Researcher: The target is a DUF4352 domain-containing protein from Streptomyces.

Target sequence: MFGLDDTVTYRNEVAVSLSKFTRGRSSSTAAPENTPYLKFTVRVENGGTSTVDTTALSVNCAYGEDGKEGELVIDSERGLKGSPSTRLLAGRSLAVTWACAVPESEKTVQIEVSPDFETETAIFTGDVK

Starting nanobody, numbered sequentially along the chain: QVQLVESGGGLVQAGGSLRLSCAASGRTSGIYDMAWFRQAPGKEREFVAAVVSGFITRYADSVKGRFTISRDNAKNTVFLQMNSLKPEDTAVYYCAAKVRITVGGERKSYTYWGQGTQVTVSS

Folding the sequences together gives this model.
Amino acid sequence: MFGLDDTVTYRNEVAVSLSKFTRGRSSSTAAPENTPYLKFTVRVENGGTSTVDTTALSVNCAYGEDGKEGELVIDSERGLKGSPSTRLLAGRSLAVTWACAVPESEKTVQIEVSPDFETETAIFTGDVK
Amino acid sequence: QVQLVESGGGLVQAGGSLRLSCAASGRTSGIYDMAWFRQAPGKEREFVAAVVSGFITRYADSVKGRFTISRDNAKNTVFLQMNSLKPEDTAVYYCAAKVRITVGGERKSYTYWGQGTQVTVSS
């Protein structure tokens, strides 16, 4: 378990962190529509010597004491596209914007990030405003 | 424990199609991401396609536009539709799943692999 402000660094020198947490409500054309969301940036840094295949970058969200699933919000009008990832060359970094459905009253969140499919999932937990 | 069983492999001529299936059984309620990998003789296992973050599909560059991954509504079965097959697609195809399990009050993630199904594409 890591705090929302922590950086998770793997043995291969890949680092994952979260930032820029904000709240919003999805548009009438979004999936899901008209839904409160939590938006944040996922940053992946490749400090190693090999290319990391971030094509299968995975983010999953849960909220509340019962760990209810926060589904991905896709909203082109808000720039929320579930950004596709490409391969990440050695020495490079990427940042993607992710948004999950989270009711406005829920403060405690858990965000699970896998830089690629085979890498152990980093679990971030904490309170958001 | 989760068990993954692949099916649908076989021999096909170049330009042909195959549909692979991967059925999960056991303690499947914790499955959250599923993928296909492949391994040709003498090569390292490589990523092919995945369904992640609920319903996002991702593909290796070498299969984009030719392969389509999909999953059933129960999220216990994943499929790989392989079209326009080439001899270089010849490999053993493996299904993989990431599973959340609570151990000692702590959530952990484990990766499970199937036994593989052979796909052979002849010219």

All structures and binding outcomes here are computed predictions, not measurements.

What happens with R58Y in the nanobody's CDR2, together with A96N in CDR3?

Modeller: Predicted binding is much weaker. In the starting design, our template, R58 hydrogen-bonds to the backbone of target T55 and S83, while A96 rests against target F117. This candidate has no reliable bound structure, and the effects of its mutations can't be separated.

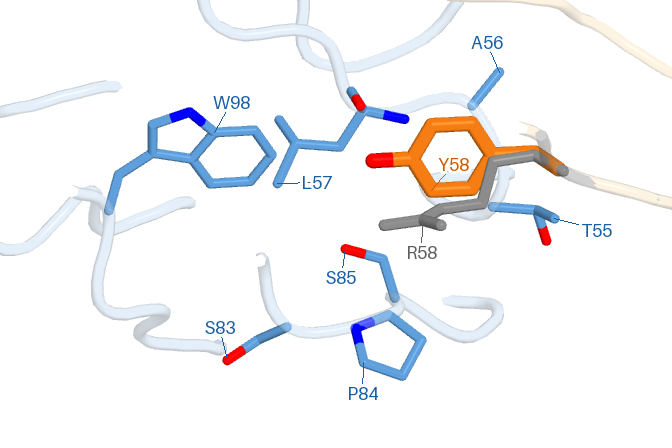
R58Y laid onto the earlier design's pose near target T55, S83 and W98, with the old side chain gray, the new one orange and target residues blue. In every panel, a dashed line is a polar contact in that particular model; the discussion ignores those that don't recur across predictions.

Researcher: What about R107L in CDR3?

Modeller: Predicted binding is essentially unchanged, so the template stays. Arginine forms a salt bridge with target E112, whereas leucine only grazes target Q110, E112 and I123. The bridge seems dispensable here, or is offset by a new hydrogen bond from binder K98 to target T121.

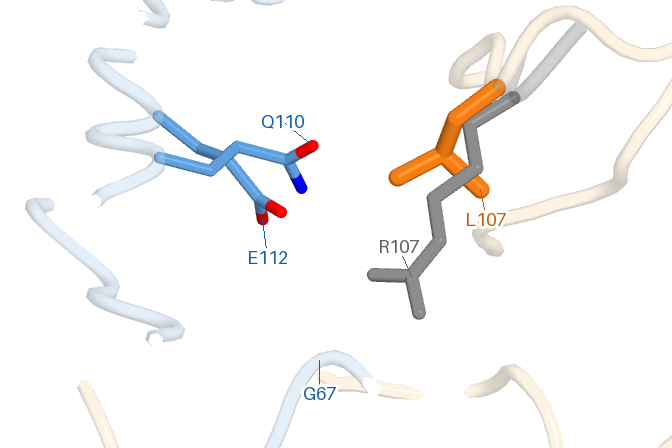
R107L beside target G67, Q110 and E112.

Researcher: And A50D in CDR2?

Modeller: The modelled interaction gets much weaker, and we keep the template. Alanine only brushes target A56, and with aspartate the nanobody's placement is uncertain. A charged group may be costly to bury in this largely nonpolar spot.

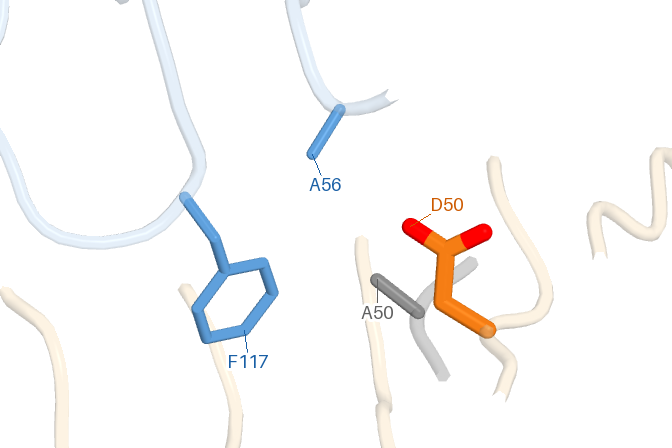
A50D near target A56 and F117.

Researcher: How does I56L, also in CDR2, fare?

Modeller: Predicted binding is stronger, and this candidate becomes the template. Both side chains lie against target L72 and W98, so the contacts don't explain the gain. Leucine branches farther from the backbone and may fit this hydrophobic patch more comfortably.

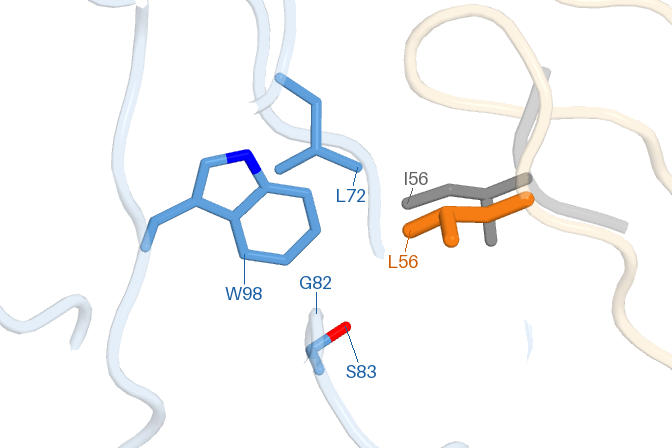
I56L with target L72, G82, S83 and W98.

Researcher: Suppose we combine D33E in CDR1 with S53T in CDR2.

Modeller: That makes predicted binding much weaker, so neither is kept. Binder D33 hydrogen-bonds to target S58 and sits against F117. Binder S53 bonds to the backbone of target V59 and touches W98. Both mutations preserve the chemistry but add bulk, and either could explain why no convincing complex emerges.

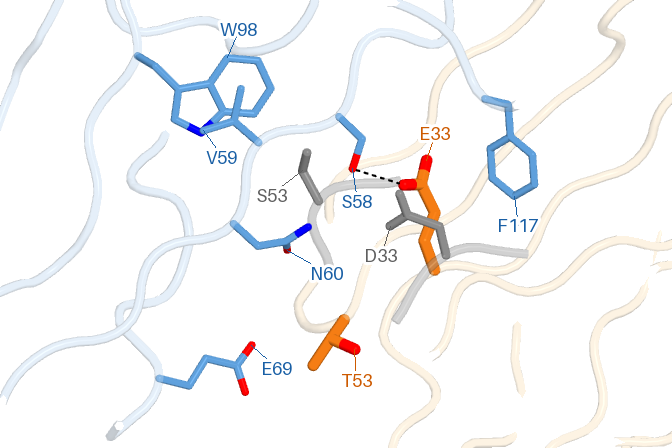
D33E and S53T near target S58, V59, W98 and F117.

Researcher: What does D33N do by itself?

Modeller: The modelled interaction gets much weaker, and the template stands. Asparagine is about aspartate's size and could in principle bond to target S58, yet the candidate has no dependable binding position. That suggests the charged carboxylate itself matters.

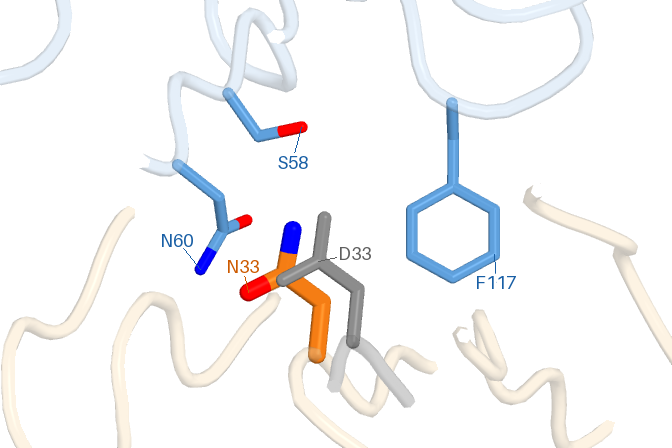
D33N beside target S58, N60 and F117.

Researcher: And D33L paired with R58Y?

Modeller: Predicted binding is much weaker, with no trustworthy bound arrangement, so both are dropped. Leucine can't make D33's hydrogen bond to target S58, and tyrosine is unlikely to reproduce R58's bonds to target T55 and S83. Neither mutation appears alone, so the loss can't be apportioned.

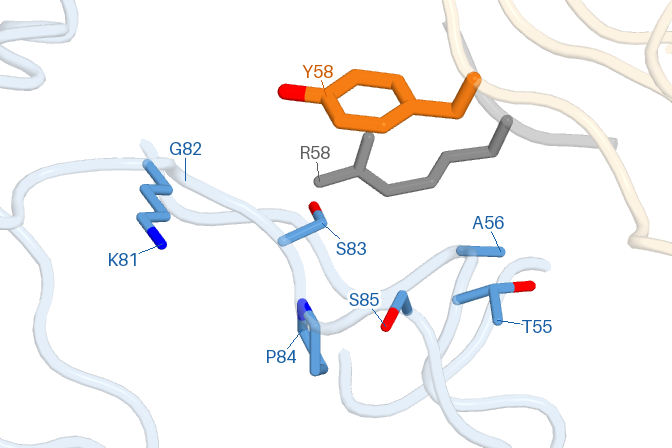
R58Y near target T55, S83 and S85.

Researcher: What about A97H with K98S in CDR3?

Modeller: The modelled interaction gets much weaker, leaving the template as it is. Binder A97 scarcely meets target F117, but K98 lies along it and hydrogen-bonds to target S114 and the backbone of F117 and T119. The candidate can't be placed reliably. Serine probably lacks the reach, though histidine might also crowd the site.

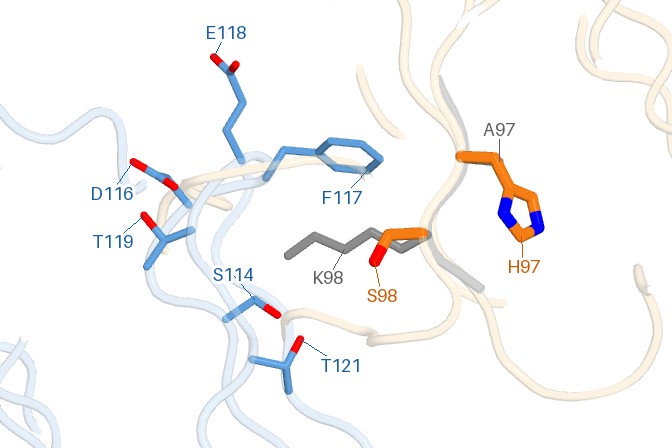
K98S and A97H laid onto the earlier design's pose near target S114, F117 and T119.

Researcher: How do V52I and S53G in CDR2 fare together?

Modeller: Predicted binding is much stronger, and both enter the template. Binder residue 52 trades contact with target S58 for packing against W98. Glycine gives up serine's bond to target V59 and its W98 contact, only skimming L72.

Elsewhere, binder L56 leaves target W98 and gains I74 and G82, and binder F47 reaches target D53. The bonds from binder Y32 to target T121 and binder K98 to target S114 disappear. The loop seems to settle differently, perhaps helped by glycine's flexibility, but this candidate alone can't credit either mutation.

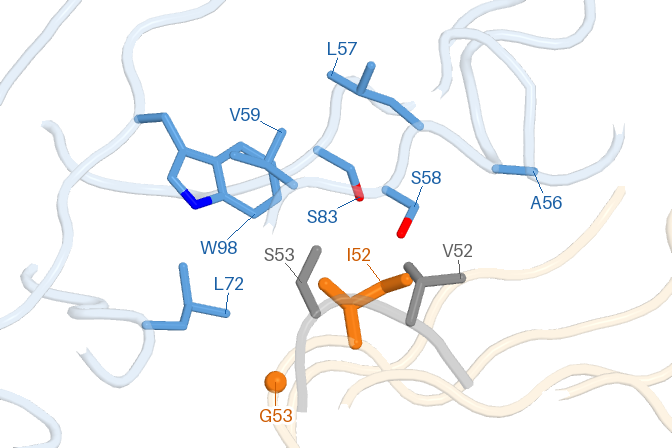
V52I and S53G among target S58, V59, L72 and W98.

Researcher: What if L56I now restores the original isoleucine?

Modeller: Predicted binding is much weaker, so leucine stays. Leucine touches target L72, I74 and G82, while isoleucine holds only L72. Binder K98 swaps target T121 for S114, and binder R107 leaves target G67 for a salt bridge with E112, without rescuing the candidate. Branching next to the backbone appears to suit this patch poorly.

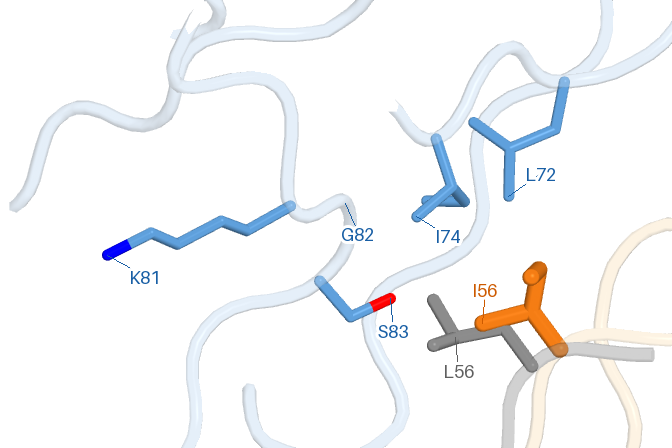
L56I beside target L72, I74 and G82.

Researcher: And L56F?

Modeller: The modelled interaction gets much weaker, and the template keeps leucine. Phenylalanine retains leucine's partners and adds target K81. However, binder F47 loses target T55, I52 loses target W98, and F55 loses target L72, although binder K98 regains target S114. The larger ring may push its neighbors off the surface.

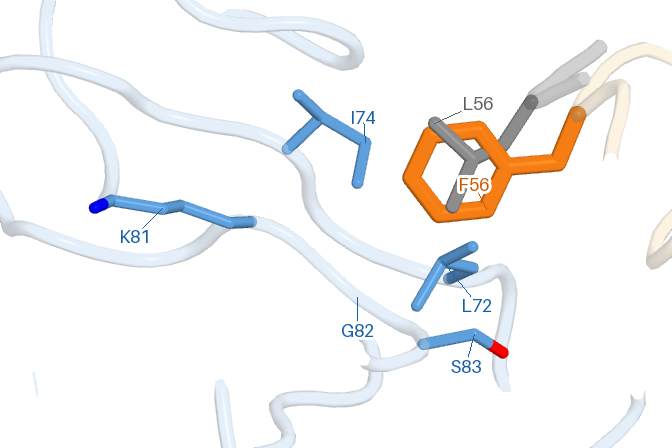
L56F with target L72, I74, K81 and G82.

Researcher: What does R100A in CDR3 do?

Modeller: Predicted binding is stronger, making this the template. R100 starts out in a salt bridge with target E112, but by now only brushes target N60, A62, E69 and E112. Alanine stays lightly in touch with the two glutamates. Binder R107 moves from target G67 to A62 and bonds through its backbone to target Q110, while binder E106 meets target M1. Removing a bulky, underused side chain may let CDR3 sit better.

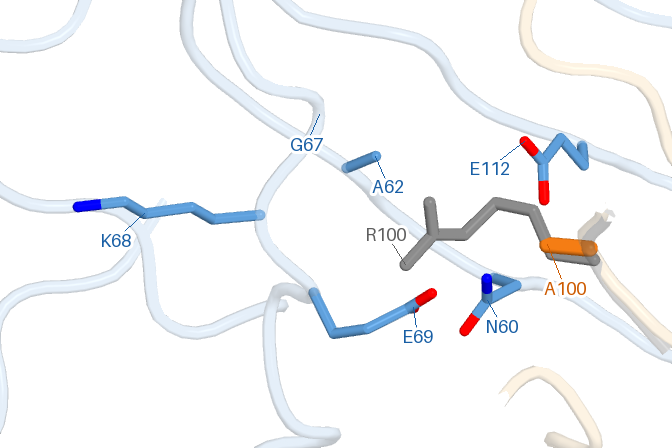
R100A near target N60, A62, E69 and E112.

Researcher: What about S109N in the same loop?

Modeller: Predicted binding is about the same, so serine stays. Asparagine keeps serine's contact with target T121 and also touches and hydrogen-bonds to target E112. But binder E106 loses target M1, and binder R107 loses its backbone bond to target Q110, so the changes plausibly cancel.

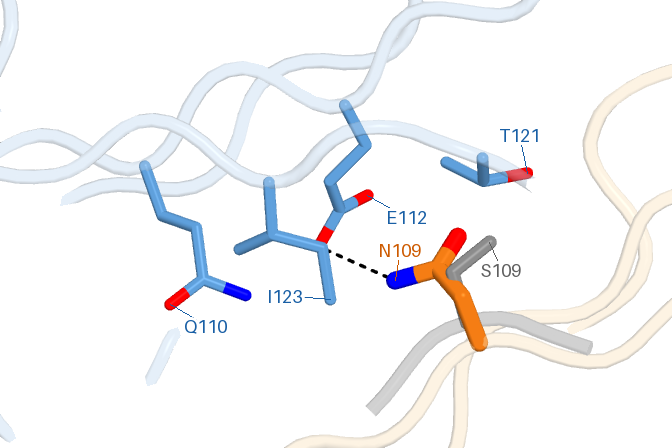
S109N beside target Q110, E112 and T121.

Researcher: How does D33N behave on this template?

Modeller: The modelled interaction again gets much weaker, and aspartate is retained. This time asparagine keeps the bond to target S58 and the contact with F117, so its own contacts don't explain the drop. Binder F47 and R58 lose their packing against target T55, binder K98 exchanges its bond to the target T119 backbone for S114, and binder T111 meets target F117. Aspartate's charge may help hold the surrounding side chains in place.

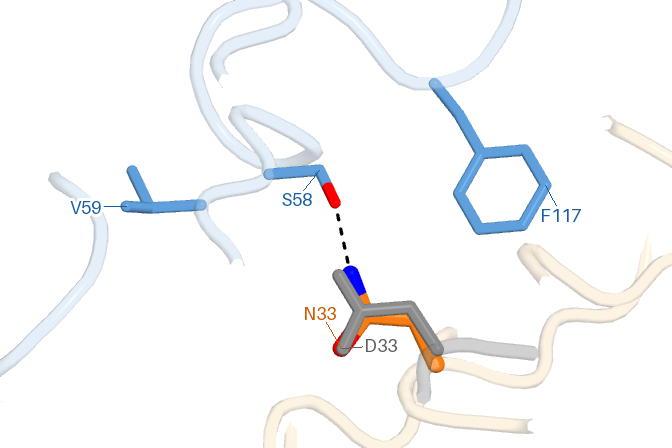
D33N with target S58, V59 and F117.

Researcher: And reverting with I52V in CDR2?

Modeller: Predicted binding hardly changes, and isoleucine remains. The shorter valine only grazes target W98, L57 and L72. Binder L56 loses target G82, and binder R58 loses its bond to the target K81 backbone. Since that costs so little, S53G probably supplies much of the pair's earlier gain, although R100A is now present too.

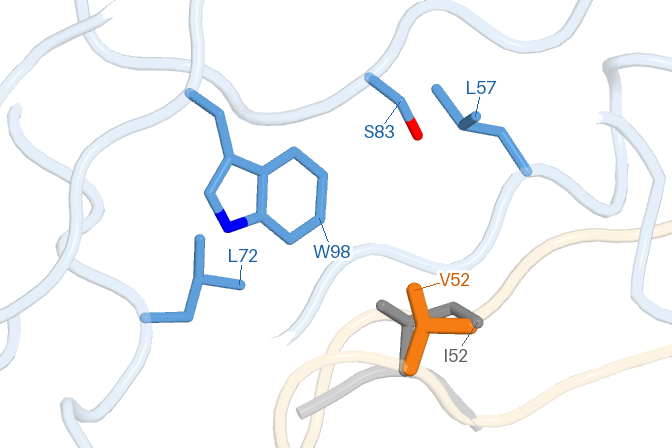
I52V near target L57, L72 and W98.

Researcher: Which design comes out best overall?

Modeller: The template carrying V52I, S53G, I56L and R100A. Its predicted binding is much stronger than the starting nanobody's, and its interface is modelled with confidence.

Its sequence is: QVQLVESGGGLVQAGGSLRLSCAASGRTSGIYDMAWFRQAPGKEREFVAAVIGGFLTRYADSVKGRFTISRDNAKNTVFLQMNSLKPEDTAVYYCAAKVAITVGGERKSYTYWGQGTQVTVSS

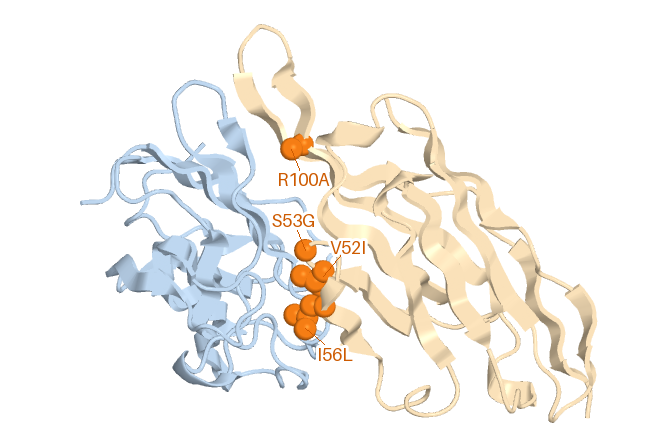
The whole final complex, with the target pale blue, the binder pale orange and side chains that differ from the start as orange spheres.

Researcher: So what does this target want from a binder?

Modeller: The predictions favor enclosing target F117 with binder D33, A35, F37, A96 and K98, while binder R45 forms a salt bridge with target E118 and W113 rests against it. Aspartate is preferred at 33, bonding to target S58, and even asparagine is a poor substitute. Long, positive K98 and R58 reach the target's backbone and look worth keeping, though they are only replaced alongside other mutations.

At the hydrophobic patch of target L72, I74 and W98, shape seems to matter. The predictions favor leucine at binder 56 next to F55, glycine at 53, and either isoleucine or valine at 52. In CDR3 they prefer alanine to arginine at 100, while 107 and 109 tolerate the substitutions tried.

They argue against aspartate at 50, isoleucine or phenylalanine at 56, and losing the charge at 33. An added contact also need not strengthen predicted binding when neighboring residues lose theirs.